# Fitting a helical minibinder to the RsbU N-terminal domain

The most distinctive residue in this binding site has no side chain at all. It is a glycine in the middle of a helix, surrounded by bulky methionines and tyrosines. It belongs to our target, the N-terminal domain of a bacterial protein annotated as the phosphoserine phosphatase RsbU.

Target sequence: MEKTGLCYEYVDLLRDYLESPEELDLYNASLLGKEFIRKGIGPEDIIEMHYKSIRKIFEEICPADEKDAFLKSFRILLEVMMAYGMAYKHYLDSVVPGSGR

Starting binder: KKEEEEIEEIFEEMEEAFEEAEDDEDVKVVLAAVKRLRKFWRTVEEEAEELEENDDEEVEEAKRFFRHWNKVILLLLKLLVKLYKKFLKKKK

Nothing here was measured; every structure and outcome is a computed prediction.

The binder had 92 residues in three helices, with helices 2 and 3 supplying most of the interface. A script chose the substitutions, and each variant was compared with the working design, meaning the best one up to that point. Substitutions always refer to the binder.

## 1. Asp26→Thr and Leu80→Tyr

This variant's predicted grip on the target was tighter than before. Asp26, early in helix 2, had formed a salt bridge with the target's Lys72 but also sat near the like charge of its Asp68. Neutral threonine gave up the bridge, hydrogen-bonded to Asp68 and kept touching the target's Leu71.

In helix 3, Leu80 had rested against the target's Phe74. Tyrosine reached further, adding the target's His50, Phe70 and Leu77, with a hydrogen bond to His50. A ring tipped with a hydroxyl plausibly suits this oily patch with a polar edge. Either substitution could have driven the gain, and both entered the working design.

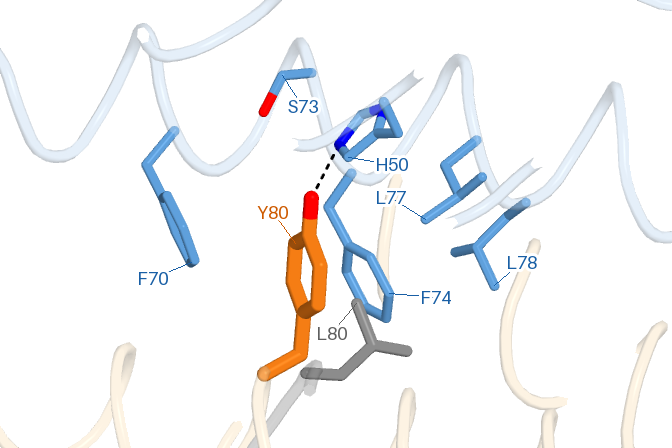
Leu80→Tyr among the target's His50, Phe70, Ser73, Phe74, Leu77 and Leu78, with the old side chain gray, the new one orange and target residues blue. In every panel, a dashed line is a polar contact in that particular model; the text follows the consensus of the predictions, so the two can differ.

## 2. Phe87→Leu

Benchmarked against the working design, Phe87→Leu ranked about equally for predicted binding. Near the end of helix 3, phenylalanine had lain against the target's Glu66, Lys67 and Phe70. Leucine lost Glu66 but held the others, suggesting that a smaller hydrophobic group could do much the same job. With no gain on offer, Phe87 stayed.

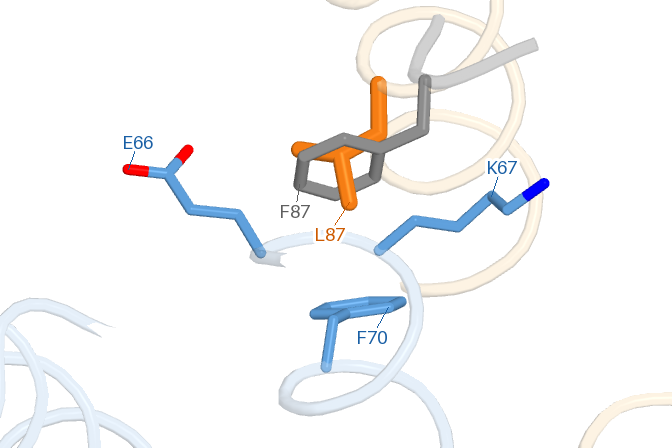
Phe87→Leu beside the target's Glu66, Lys67 and Phe70.

## 3. Phe40→Tyr and Ala62→Ile

The way I read the prediction, this pair was a loss for binding. Phe40, in helix 2, covered the target's glycine, Gly85, along with Met82, Met86 and Lys89, and tyrosine touched the same set. Ala62, in helix 3, had made a backbone hydrogen bond to the target's Tyr88. Isoleucine replaced that with packing against the target's Tyr88, Tyr91, Leu92 and Val95.

The extra packing did not pay. An awkwardly placed hydroxyl or the missing hydrogen bond might be responsible, but the contacts don't settle it. Neither change was kept.

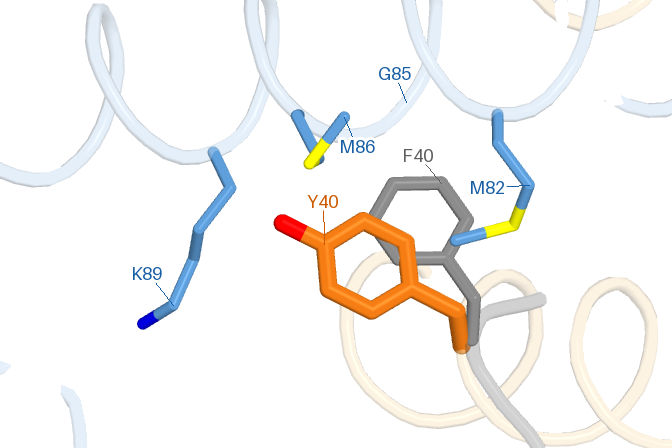
Phe40→Tyr with the target's Met82, Gly85, Met86 and Lys89.

## 4. Phe18→Gln and Glu47→Leu

This variant's modelled grip was far looser than before. Phe18, in helix 1, had leaned on the target's Leu71 and Phe74. Glu47, in helix 2, had paired with the target's Lys89 while sitting near its negatively charged Asp93.

The variant could not be placed reliably on the target, so there were no new contacts to read. Making a hydrophobic contact polar and deleting a salt bridge are both plausible causes. Both substitutions were dropped.

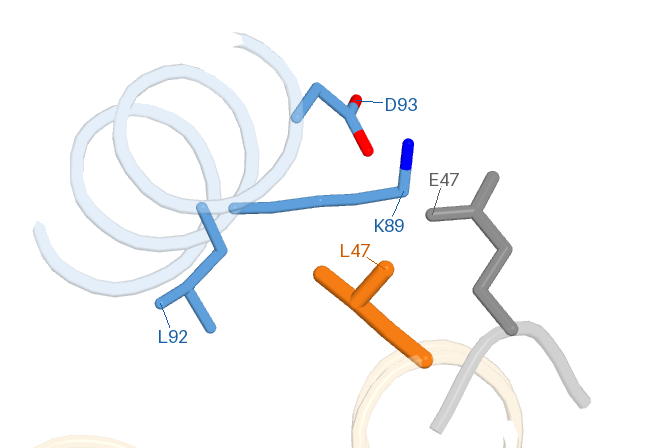
Glu47→Leu near the target's Lys89, Leu92 and Asp93.

## 5. Ala33→Val

Set against the working design, Ala33→Val ranked far lower for predicted binding. The alanine, in helix 2, had nestled against the target's Arg75 and Leu78. With valine, no trustworthy binding arrangement emerged.

My inference is that the helices meet too closely here for a branched side chain, though valine also favors helices less than alanine does. Ala33 was retained.

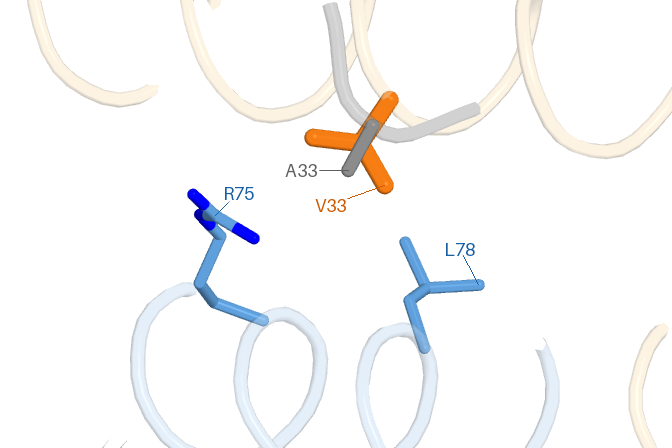
Ala33→Val facing the target's Arg75 and Leu78.

## 6. Val44→Asn and Leu76→Met

As I see it, these substitutions were a predicted gain for binding. Val44, in helix 2, had packed against the target's Lys89, which asparagine only grazed. In helix 3, methionine preserved the contacts of Leu76 with the target's Ile47 and Leu77 and also reached its Phe74.

A long, flexible side chain may fit that hydrophobic hollow more comfortably. The binder's Val34 also picked up the target's Leu78, while its Leu51 let go of the target's Val96. The credit could not be divided, and both substitutions were carried forward.

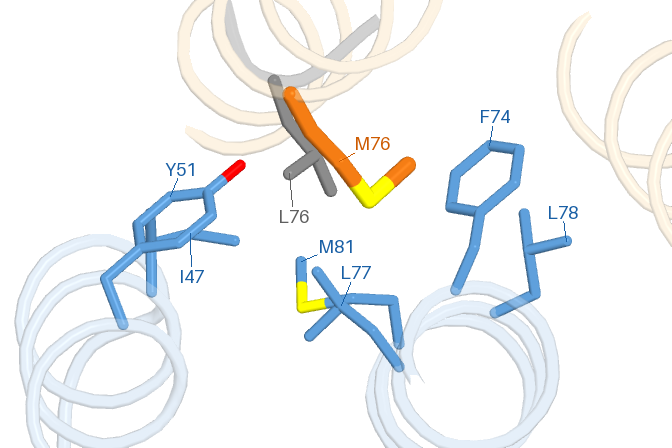
Leu76→Met among the target's Ile47, Tyr51, Phe74, Leu77, Leu78 and Met81.

## 7. Glu47→Trp and Met76→Trp

The double tryptophan variant was predicted to hold the target more loosely. At binder position 47, the salt bridge to the target's Lys89 gave way to packing on Lys89 and Leu92. At position 76, tryptophan kept methionine's partners and added the target's Leu78 and Met81.

Touching more of the target did not mean fitting it better. The rigid ring may have crowded the hollow, or the lost charge pair may have mattered more. The working design stood.

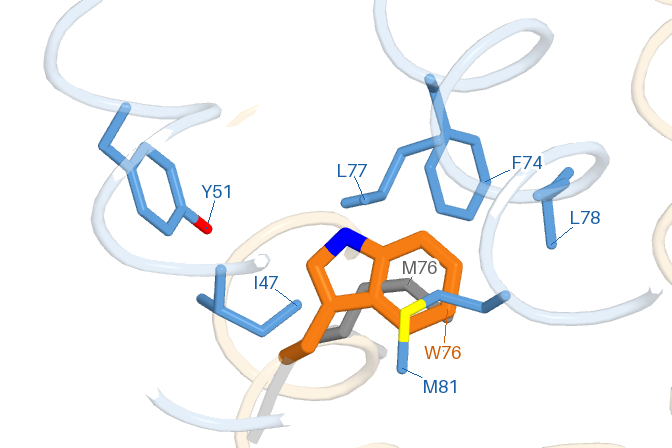
Met76→Trp with the target's Ile47, Tyr51, Phe74, Leu77, Leu78 and Met81.

## 8. Glu47→Gln and Glu58→Asp

Compared with the working design, this variant ranked lower for computed binding. Glutamine at binder position 47 still hydrogen-bonded to the target's Lys89, but could not form a salt bridge. Glu58, in helix 3, had touched the target's Val95, whereas the shorter aspartate found no lasting partner.

Both were rejected. Every replacement of Glu47 had now accompanied a decline, hinting that its charge helped, although it was never changed alone.

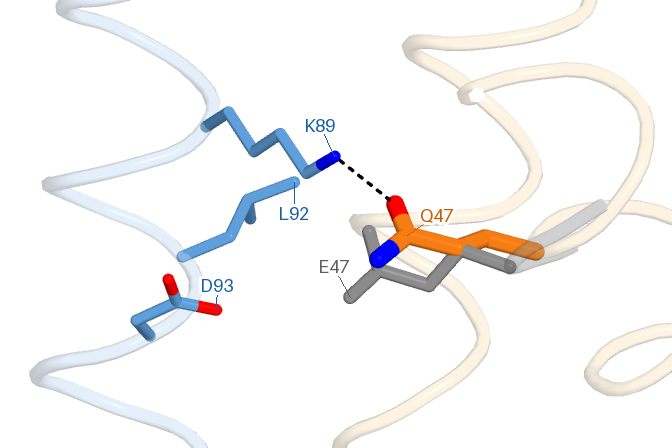
Glu47→Gln beside the target's Lys89, Leu92 and Asp93.

## 9. Phe40→Asn

To my eye, Phe40→Asn was a large loss for predicted binding. Asparagine kept contact with the target's Met82 but lost Gly85, Met86 and Lys89. The binder's Tyr80 also lost a hydrogen bond it had been making to the target's Ser73.

Glycine leaves a shallow space on a helix that a flat ring can cover. A short, polar amide probably left that space and the neighboring methionines poorly covered. This substitution came alone, making it good evidence for keeping Phe40, which stayed.

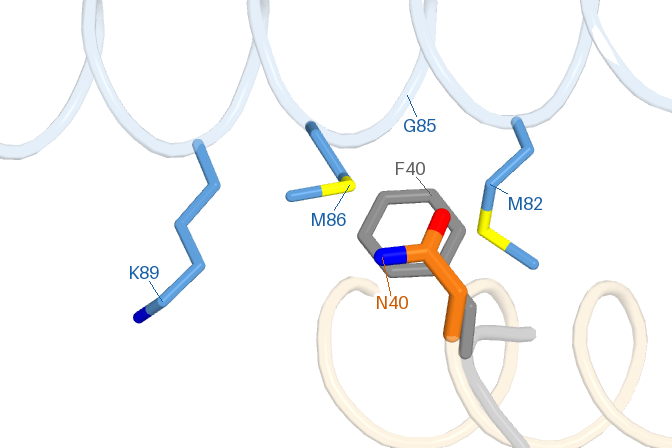
Phe40→Asn opposite the target's Met82, Gly85, Met86 and Lys89.

## 10. Leu83→Ile

The Leu83→Ile variant's computed grip was tighter than before. Both side chains, late in helix 3, packed against the target's Phe70. Farther away, the binder's Glu47 was no longer close to the like charge of the target's Asp93.

The local contacts don't explain the gain. Isoleucine's different branching may have met the ring better or subtly shifted the helix. Ile83 joined the working design.

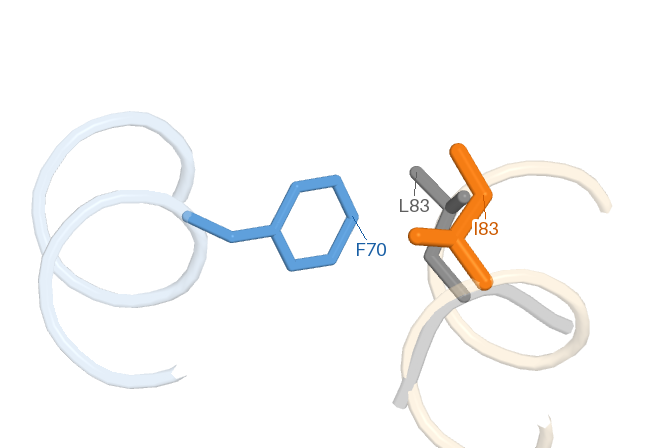
Leu83→Ile next to the target's Phe70.

## 11. Ala21→Asp and Phe40→Asn

Benchmarked against the updated working design, this pair ranked far lower for predicted binding. Ala21, in helix 1, had no persistent target contact, and aspartate there gained a salt bridge to the target's Lys67. Asn40 touched the target's Met82 and Gly85 but missed Met86 and Lys89.

The new charge pair did not rescue the variant. Given variant 9, the missing ring was the likelier culprit. Neither substitution survived.

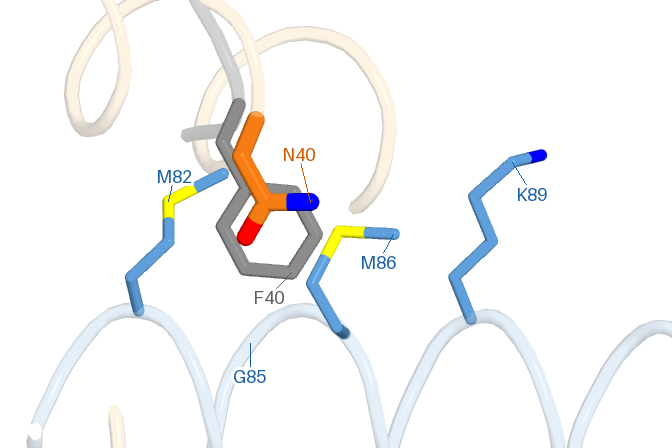
Phe40→Asn alongside the target's Met82, Gly85, Met86 and Lys89.

## 12. Leu37→Ala and Phe65→Leu

My reading is that this pair was a major predicted loss for binding. In helix 2, Leu37 had only brushed the target's Leu78 and Met82, and alanine did likewise. In helix 3, Phe65 had packed against the target's Ile37, Tyr84 and Tyr88. Leucine held Tyr88 and gained Tyr91, but lost the other two.

That aromatic patch may prefer a ring, while Leu37 may have supported the binder's own core. The effects could not be separated, and both original residues remained.

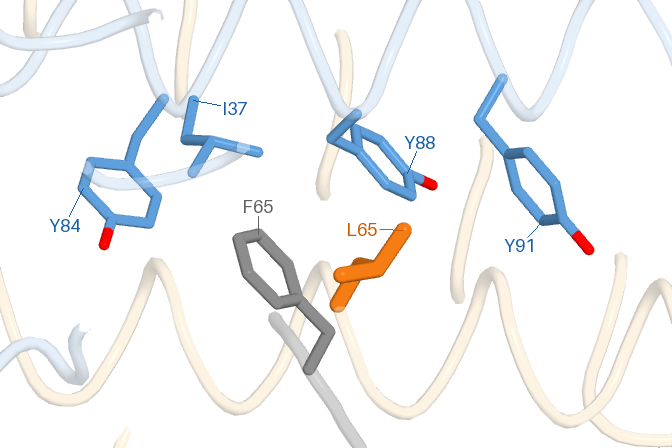
Phe65→Leu among the target's Ile37, Tyr84, Tyr88 and Tyr91.

## 13. Asn44→Tyr

With Asn44→Tyr, the expected grip on the target was much looser. Asparagine had scarcely reached the target's Lys89. Tyrosine packed against both Lys89 and Gly85 and hydrogen-bonded to the glycine's backbone.

Meanwhile, the binder's Phe40 lost the target's Lys89, and the binder's Phe65 lost the target's Tyr84. I suspect the new ring intruded on an already occupied surface and disturbed better contacts. Asn44 stayed.

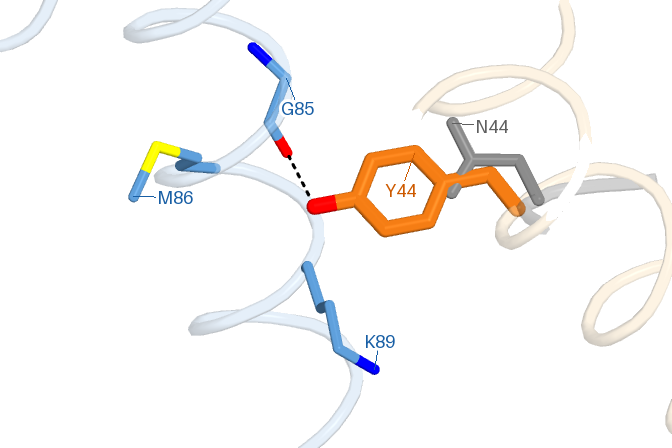
Asn44→Tyr beside the target's Gly85, Met86 and Lys89.

## 14. Phe40→Asn and Leu79→Phe

Next to the working design, this variant ranked lower for modelled binding. Of the ring's former target partners, Asn40 retained only Met82. Leu79, in helix 3, had lacked a stable contact, while phenylalanine reached the target's Tyr51.

The decline was milder than in the other Asn40 variants, so the new aromatic contact may have offered some compensation. Phe79 was never tested alone, however, and neither change was adopted.

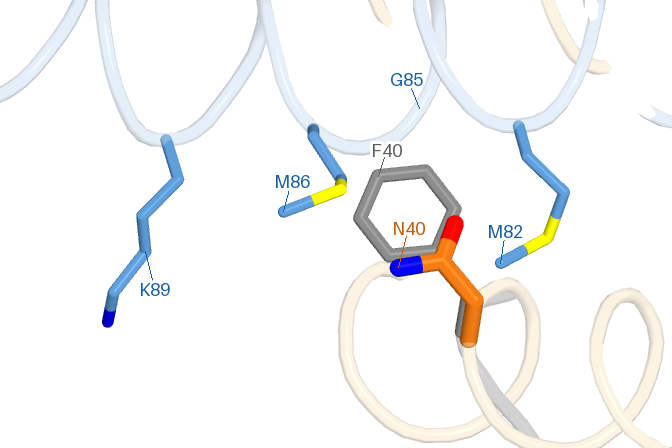
Phe40→Asn near the target's Met82, Gly85, Met86 and Lys89.

## 15. Val30→Glu and Glu58→Gln

The way I see it, this combination was a steep loss for predicted binding. Val30, in helix 2, had sat against the target's Leu71 and Phe74, and glutamate kept only Leu71. The binder's Met76 lost Phe74 too. At binder position 58, glutamine preserved the contact with the target's Val95.

Putting a charge against a hydrophobic patch is usually costly, which makes Glu30 the stronger suspect. Both substitutions were discarded.

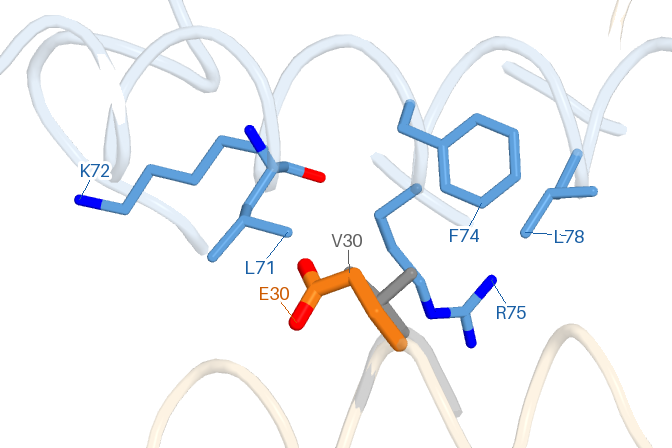
Val30→Glu with the target's Leu71, Lys72, Phe74, Arg75 and Leu78.

## 16. Arg36→Ser and Tyr80→Trp

This variant's predicted hold was weaker than before. Serine removed the like-charge encounter between Arg36, in helix 2, and the target's Arg75, and made only glancing contact with the target's Met82. Tryptophan at binder position 80 kept the target's Phe70 and Phe74 and added Leu71, but lost tyrosine's hydrogen bonds to His50 and Ser73.

The binder's Phe18 and Val34 also lost the target's Phe74. Lost hydrogen bonds and crowding may have outweighed any electrostatic relief. Neither substitution was kept.

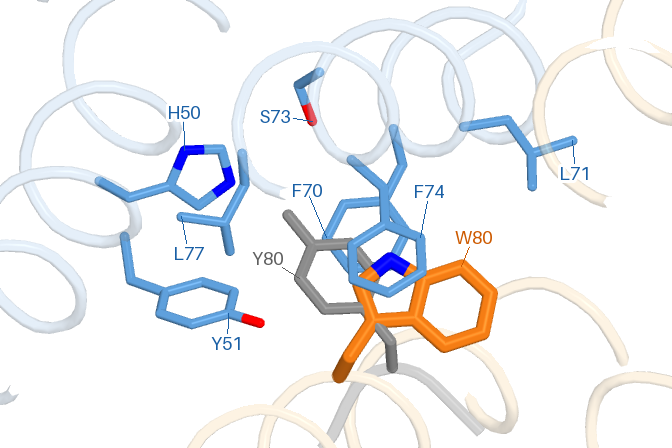
Tyr80→Trp among the target's His50, Tyr51, Phe70, Leu71, Ser73, Phe74 and Leu77.

## The design that emerged

The best design overall was variant 10, carrying Asp26→Thr, Val44→Asn, Leu76→Met, Leu80→Tyr and Leu83→Ile. It was predicted to bind far better than the starting design, with a confidently modelled interface.

Final binder: KKEEEEIEEIFEEMEEAFEEAEDDETVKVVLAAVKRLRKFWRTNEEEAEELEENDDEEVEEAKRFFRHWNKVILLMLKLYVKIYKKFLKKKK

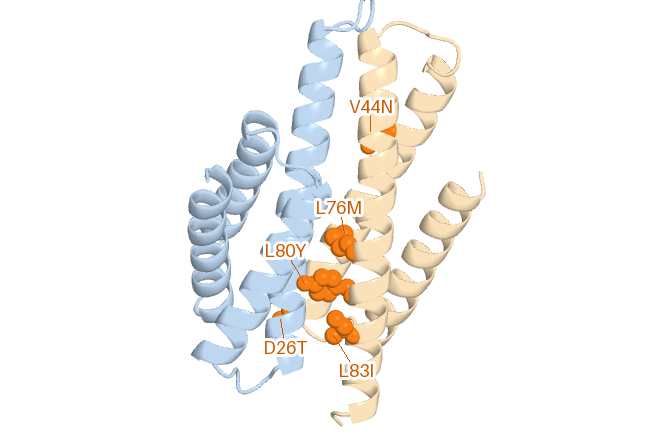
The final complex, with the target pale blue, the binder pale orange and side chains that differ from the start shown as orange spheres.

## What this target wants

The predictions favor hydrophobic cover over two regions. Around the target's Gly85, they favor phenylalanine at binder position 40, with Phe65 and Trp69 lying against the target's neighboring Tyr84. Around the target's Phe70, Leu71 and Phe74, they favor the binder's Phe18, Val30, Met76 and Ile83, plus Tyr80, whose hydroxyl can reach the target's His50 and Ser73. Binder position 87 appears to accept either phenylalanine or leucine.

At the edges, the predictions lean toward neutral Thr26 beside the target's Asp68 and acidic Glu47 beside its Lys89. The clearest evidence concerns binder positions 33, 40, 44 and 83, each changed alone; most other preferences rest on paired substitutions.

The predictions argue against enlarging the binder's Ala33, putting a bulky ring at position 44 or placing a small polar residue at 40. More tentatively, they disfavor charge at 30 and tryptophan at 76 or 80. Across this site, they favor side chains that fit the available space without displacing their neighbors.